# Shaping a nanobody against an EF hand protein from Hexamita inflata

The nanobody covered a largely helical surface near the C-terminal end of the target sequence, where exposed glutamates lay beside a patch of hydrophobic side chains. The target was an EF hand domain-containing protein from Hexamita inflata, possibly represented here by a single domain.

Target sequence: MKATFTAETLKKYALIYKAIDKTNRGYIDTDQLMEALASLNVKIDRTTVHGIVQLVDEDMNNRMDMGEFVHFLHICQNADPKDVKTVLFYAADYDYTQTVNKSKLQKILVKLGIKMSEEELQGVIESTADNEDGSLSYEMFIALMDELMQK

Starting nanobody: QVQLQESGGGLVQPGGSLRLSCAASGFTFSRRAMSWVRQAPGEGREWVSAILSSGKTTYYADSVKGRFTIARDNVKNTLYLLMDSLKSDDTAVYYCARGIPIFGRPPFLKIWGQGTQVTVSS

Nothing here was measured: the structures were predicted, and every judgment about binding was inferred from them. Residues are numbered sequentially along each chain, not by an antibody scheme.

In the starting nanobody, Arg32 in CDR1 hydrogen-bonded to the backbone of target Ala129, while Ala33 and the CDR2 residue Ser53 met target Glu126. CDR3 supplied the hydrophobic Ile100, Ile102, Phe103 and Phe108, plus a salt bridge from Arg105 to target Glu147. A script chose the swaps, and each mutant was built on and compared with the best design so far, called the template.

## 1. L52Y and I100Y

With L52Y in CDR2 and I100Y in CDR3, the mutant greatly underperformed the starting design in silico. Leu52 had only grazed the target, whereas Ile100 had rested against target Gly123 and hydrogen-bonded through its backbone to Ser127. The mutant could not be placed reliably. Tyrosine may have been too bulky so near the helix, at either position or both.

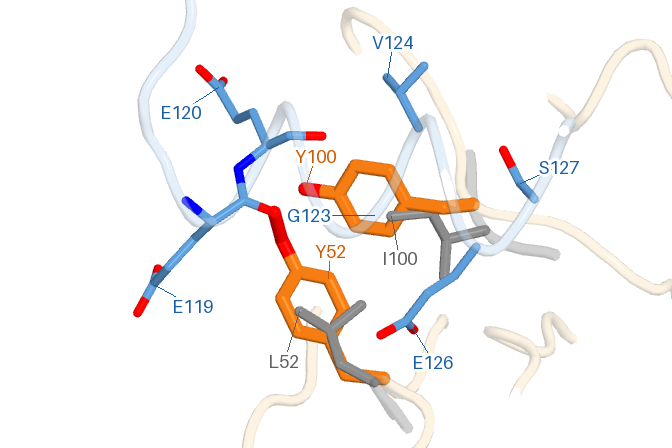
I100Y and L52Y near target Gly123, Glu126 and Ser127, with old side chains gray, new ones orange and target residues blue. Only one of the repeated predictions is pictured each time, with dashes for its possible hydrogen bonds; some don't hold up in repeat predictions, and the text doesn't count them.

## 2. R31N and Y59Q

Combining R31N in CDR1 with Y59Q in CDR2 made binding more likely, by the model, and this mutant became the template. Arg31 had brushed target Glu126 and the loop from Glu132 to Gly134; Asn31 brushed only Glu126. Gln59 lost the tyrosine's faint contact with target Glu119. Elsewhere, binder Arg32 gained a hydrogen bond to the Glu126 backbone, and Leu52 settled against target Gln122. The benefit may therefore have been indirect, and neither swap could be credited alone.

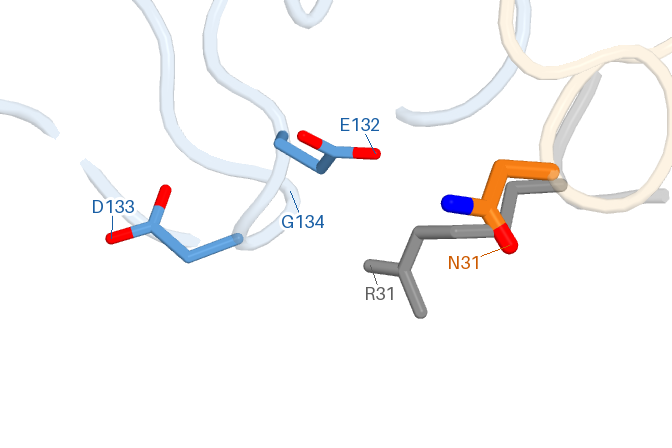
R31N beside target Glu132, Asp133 and Gly134.

## 3. R105K and F108H

The CDR3 swaps R105K and F108H left the nanobody far less likely to bind, by the model. Arg105 had held target Glu147 by a salt bridge and a hydrogen bond to its backbone, and Phe108 had lain across target Thr128, Met140, Ala143, Leu144 and Glu147. No dependable complex emerged. The more polar histidine probably suited that largely hydrophobic patch poorly, and lysine offered fewer hydrogen-bonding options than arginine.

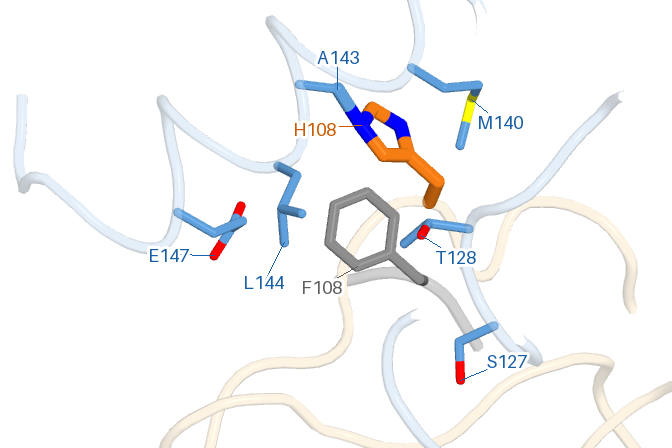
F108H among target Thr128, Met140, Ala143 and Leu144.

## 4. A33V and F103D

A mutant carrying A33V in CDR1 and F103D in CDR3 underperformed heavily in silico. The backbone of Ala33 had hydrogen-bonded to target Glu126, and Phe103 had covered target Ile114, Met116 and Leu148. The new binding geometry was uncertain. Branched valine may have crowded the helix, or aspartate may have been repelled by the acidic surface.

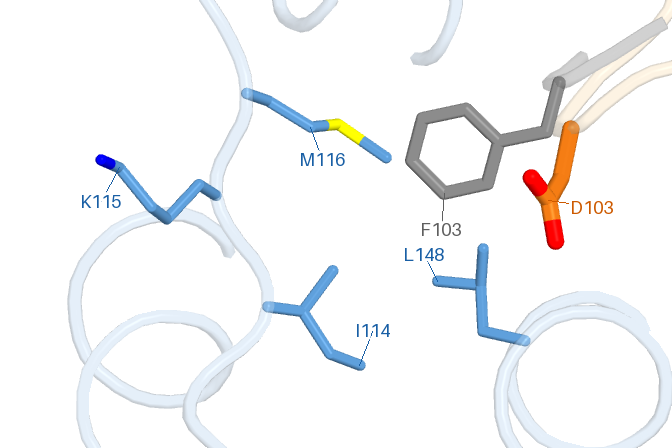
F103D near target Ile114, Met116 and Leu148.

## 5. L52Y and I102Y

Pairing L52Y with the CDR3 swap I102Y made binding much less likely, by the model. In the template, Leu52 lay against target Gln122 and Gly123, and Ile102 against Val124. The mutant found no convincing position, perhaps because aromatic rings overfilled these spaces. Both L52Y mutants had now fared badly, although neither isolated that swap.

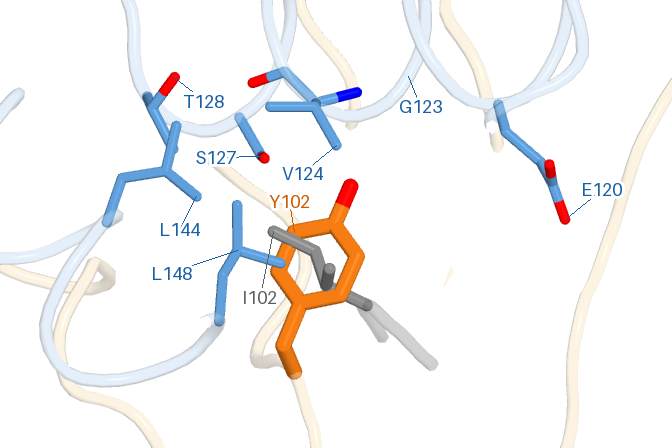
I102Y near target Val124, Leu144 and Leu148.

## 6. F103R

On its own, F103R in CDR3 outperformed the template in silico and was carried forward. The phenylalanine's packing against target Ile114, Met116 and Leu148 gave way to a glancing contact with Leu148, so the contacts did not explain the gain. A positive charge may have complemented the acidic surroundings, and the aromatic ring was evidently dispensable.

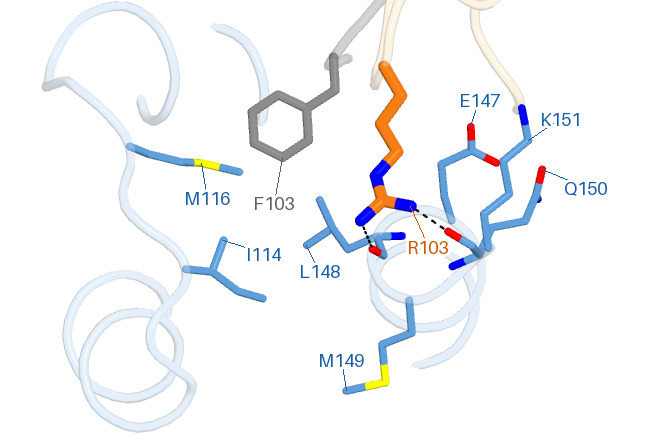
F103R with target Ile114, Met116, Glu147 and Leu148.

## 7. Q59Y and R103G

Reverting CDR2 with Q59Y while adding R103G gave a mutant that underperformed in silico. Tyr59 skimmed target Glu119 and Glu120, where glutamine had made no lasting contact, and Gly103 traded a faint contact with target Leu148 for one with Glu147. Binder Ile102 gained packing against target Leu144, but Arg105 lost its hydrogen bond to the Glu147 backbone. Glycine removed a charge and may have loosened CDR3, though the tyrosine could also have contributed.

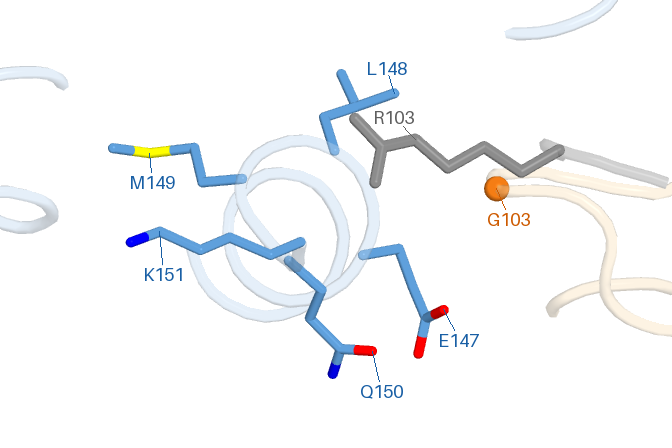
R103G beside target Glu147, Leu148 and Gln150.

## 8. N31S and R105K

By the model, the mutant with N31S and R105K was less likely to bind. Ser31, like asparagine, hardly reached target Glu126. Lys105 still leaned on target Glu147 but lacked the arginine's salt bridge and its hydrogen bonds to the Glu147 backbone and Gln150. These losses suggested that the forked guanidinium group mattered beyond its charge.

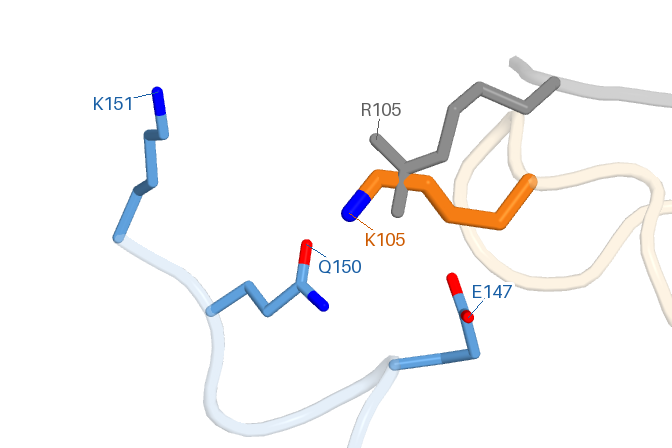
R105K near target Glu147, Gln150 and Lys151.

## 9. A33R and L52V

Together, A33R and L52V underperformed by a wide margin in silico. Ala33 had sat against target Glu126 and bonded to it through the binder backbone, while Leu52 had covered target Gln122 and Gly123. No trustworthy placement was found. Arginine probably lacked room despite its complementary charge, and the shorter valine may have given up packing.

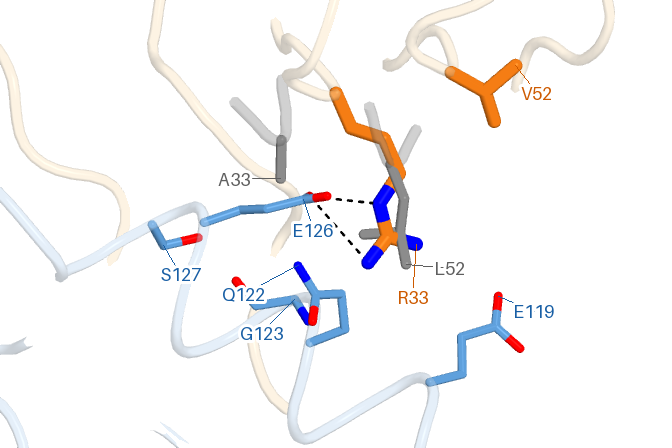
A33R and L52V facing target Gln122, Gly123 and Glu126.

## 10. R32H and T58P

Binding became less likely, by the model, with R32H in CDR1 and T58P in CDR2. His32 lost the arginine's hydrogen bond to the backbone of target Ala129 and merely grazed Glu126. Position 58 had no stable target contact before or after, but binder Leu52 lost its packing against Gly123. Either histidine's shorter reach or a distortion of CDR2 by proline could have been responsible.

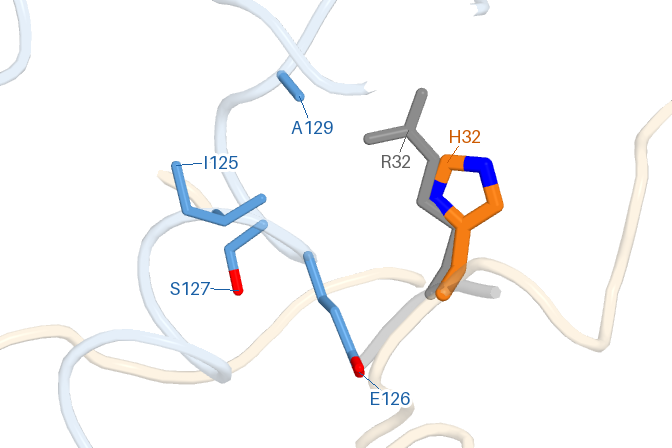
R32H near target Glu126 and Ala129.

## 11. N31R and R103G

The combination of N31R and R103G underperformed the template in silico. Arg31 replaced a faint contact with target Glu126 by a hydrogen bond to the Glu132 backbone, and binder Ile102 gained packing against target Leu144. Gly103 lost the light touch on target Leu148. Both glycine mutants had fallen behind, which suggested a cost in charge or loop rigidity that the contacts did not reveal.

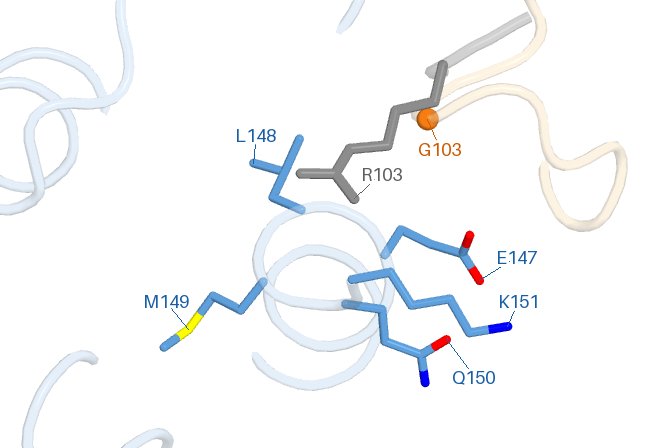
R103G alongside the target stretch from Glu147 to Lys151.

## 12. R32K and I102L

With R32K and I102L, the mutant was about as likely to bind as the template, by the model, and was not adopted. Lys32 lost the bond to target Ala129 and only skimmed Glu126, and binder Ala33 lost its backbone bond to that glutamate. Leu102 pressed against target Glu147, which isoleucine had just brushed, and binder Arg105 gained packing against Gln150. Gains in CDR3 may have offset losses in CDR1.

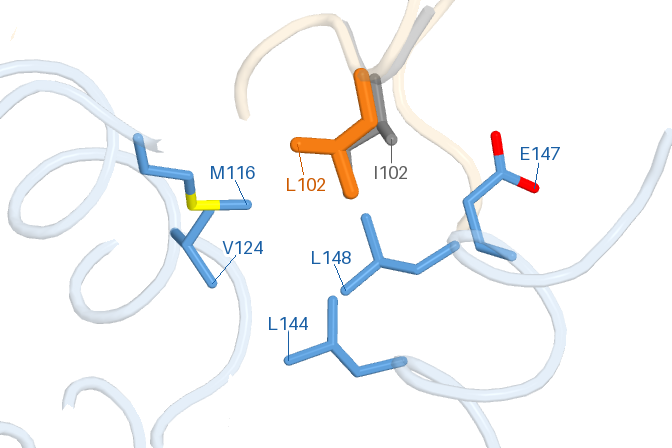
I102L among target Val124, Leu144, Glu147 and Leu148.

## 13. I102L and R105W

When I102L was paired with R105W, the mutant underperformed severely in silico. Leu102 exchanged light contacts for packing against target Val124 and Leu148, but Trp105 scarcely met Glu147, forfeiting the salt bridge and the hydrogen bonds to Glu147 and Gln150. Since I102L had been tolerated in the previous mutant, losing Arg105 was the likelier cause.

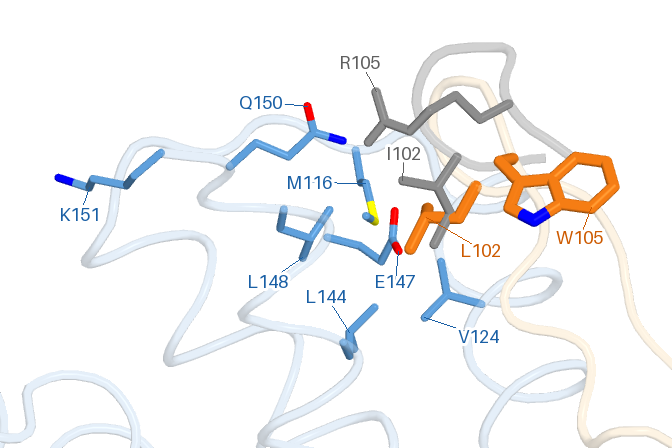
I102L and R105W near target Val124, Glu147, Leu148 and Gln150.

## 14. A33H

The single CDR1 swap A33H made binding far less likely, by the model. Alanine had fitted closely against target Glu126, with a backbone hydrogen bond, and the histidine mutant could not be positioned with confidence. This isolated position 33 and, together with the valine and arginine mutants, suggested that only a small side chain fitted there.

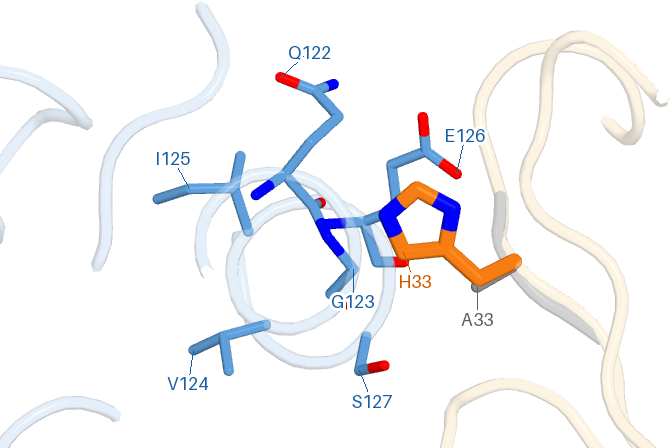
A33H laid onto the template's pose, beside the target stretch from Gln122 to Ser127.

## 15. N31R and P107S

Bearing N31R in CDR1 and P107S in CDR3, this mutant outperformed the template in silico and replaced it. Where asparagine had grazed target Glu126, Arg31 again bonded to the Glu132 backbone. Ser107 hydrogen-bonded to target Glu147, whereas proline, which cannot donate such a bond, had made no persistent contact. Both new bonds plausibly helped, but neither swap was tested alone.

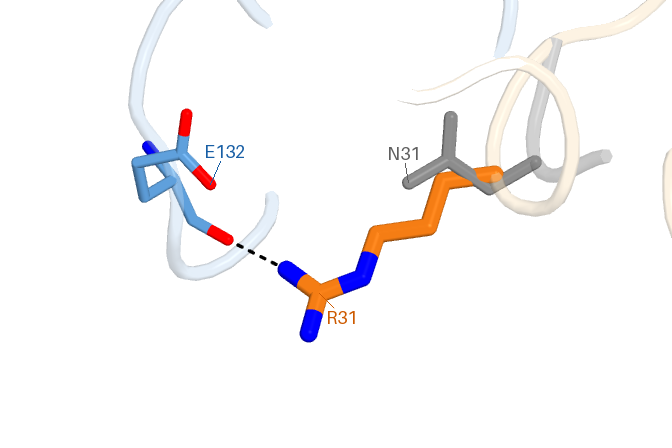
N31R beside target Glu132.

## The resulting design

The fifteenth mutant was the best overall and far outperformed the starting nanobody in silico. It carried Y59Q, F103R and P107S, with position 31 restored to arginine.

Final nanobody: QVQLQESGGGLVQPGGSLRLSCAASGFTFSRRAMSWVRQAPGEGREWVSAILSSGKTTQYADSVKGRFTIARDNVKNTLYLLMDSLKSDDTAVYYCARGIPIRGRPSFLKIWGQGTQVTVSS

In its confidently predicted interface, Arg103 formed a salt bridge with target Glu120, lay against Met116 and hydrogen-bonded to the Lys115 backbone. These contacts had not been seen when F103R was introduced.

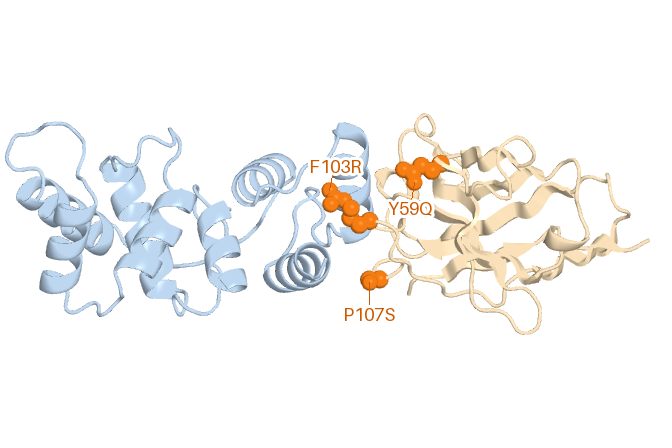
The whole final complex, with the target pale blue, the binder pale orange and side chains that differ from the start as orange spheres.

## What the target wanted from a binder

The predictions favored a hydrophobic center bordered by arginines and hydrogen-bond donors. Binder Leu52, Ile100 and Ile102 laid aliphatic side chains along target Gln122 to Val124, while Phe108 covered the patch around Met140 and Leu144. Target Glu126 was met by a small Ala33 and by Ser53, which was never varied.

Around that center, the predictions favored arginine at binder position 103, near target Glu120, and at 105, where it shared Glu147 with Ser107. Binder Arg31 and Arg32 reached the backbone of a target loop, although the evidence that either was needed was mixed.

The clearest thing to avoid was bulk at position 33. On the weaker evidence of paired swaps, the predictions also disfavored tyrosine at 52, 100 or 102, aspartate or glycine at 103, lysine or tryptophan at 105, and histidine at 108.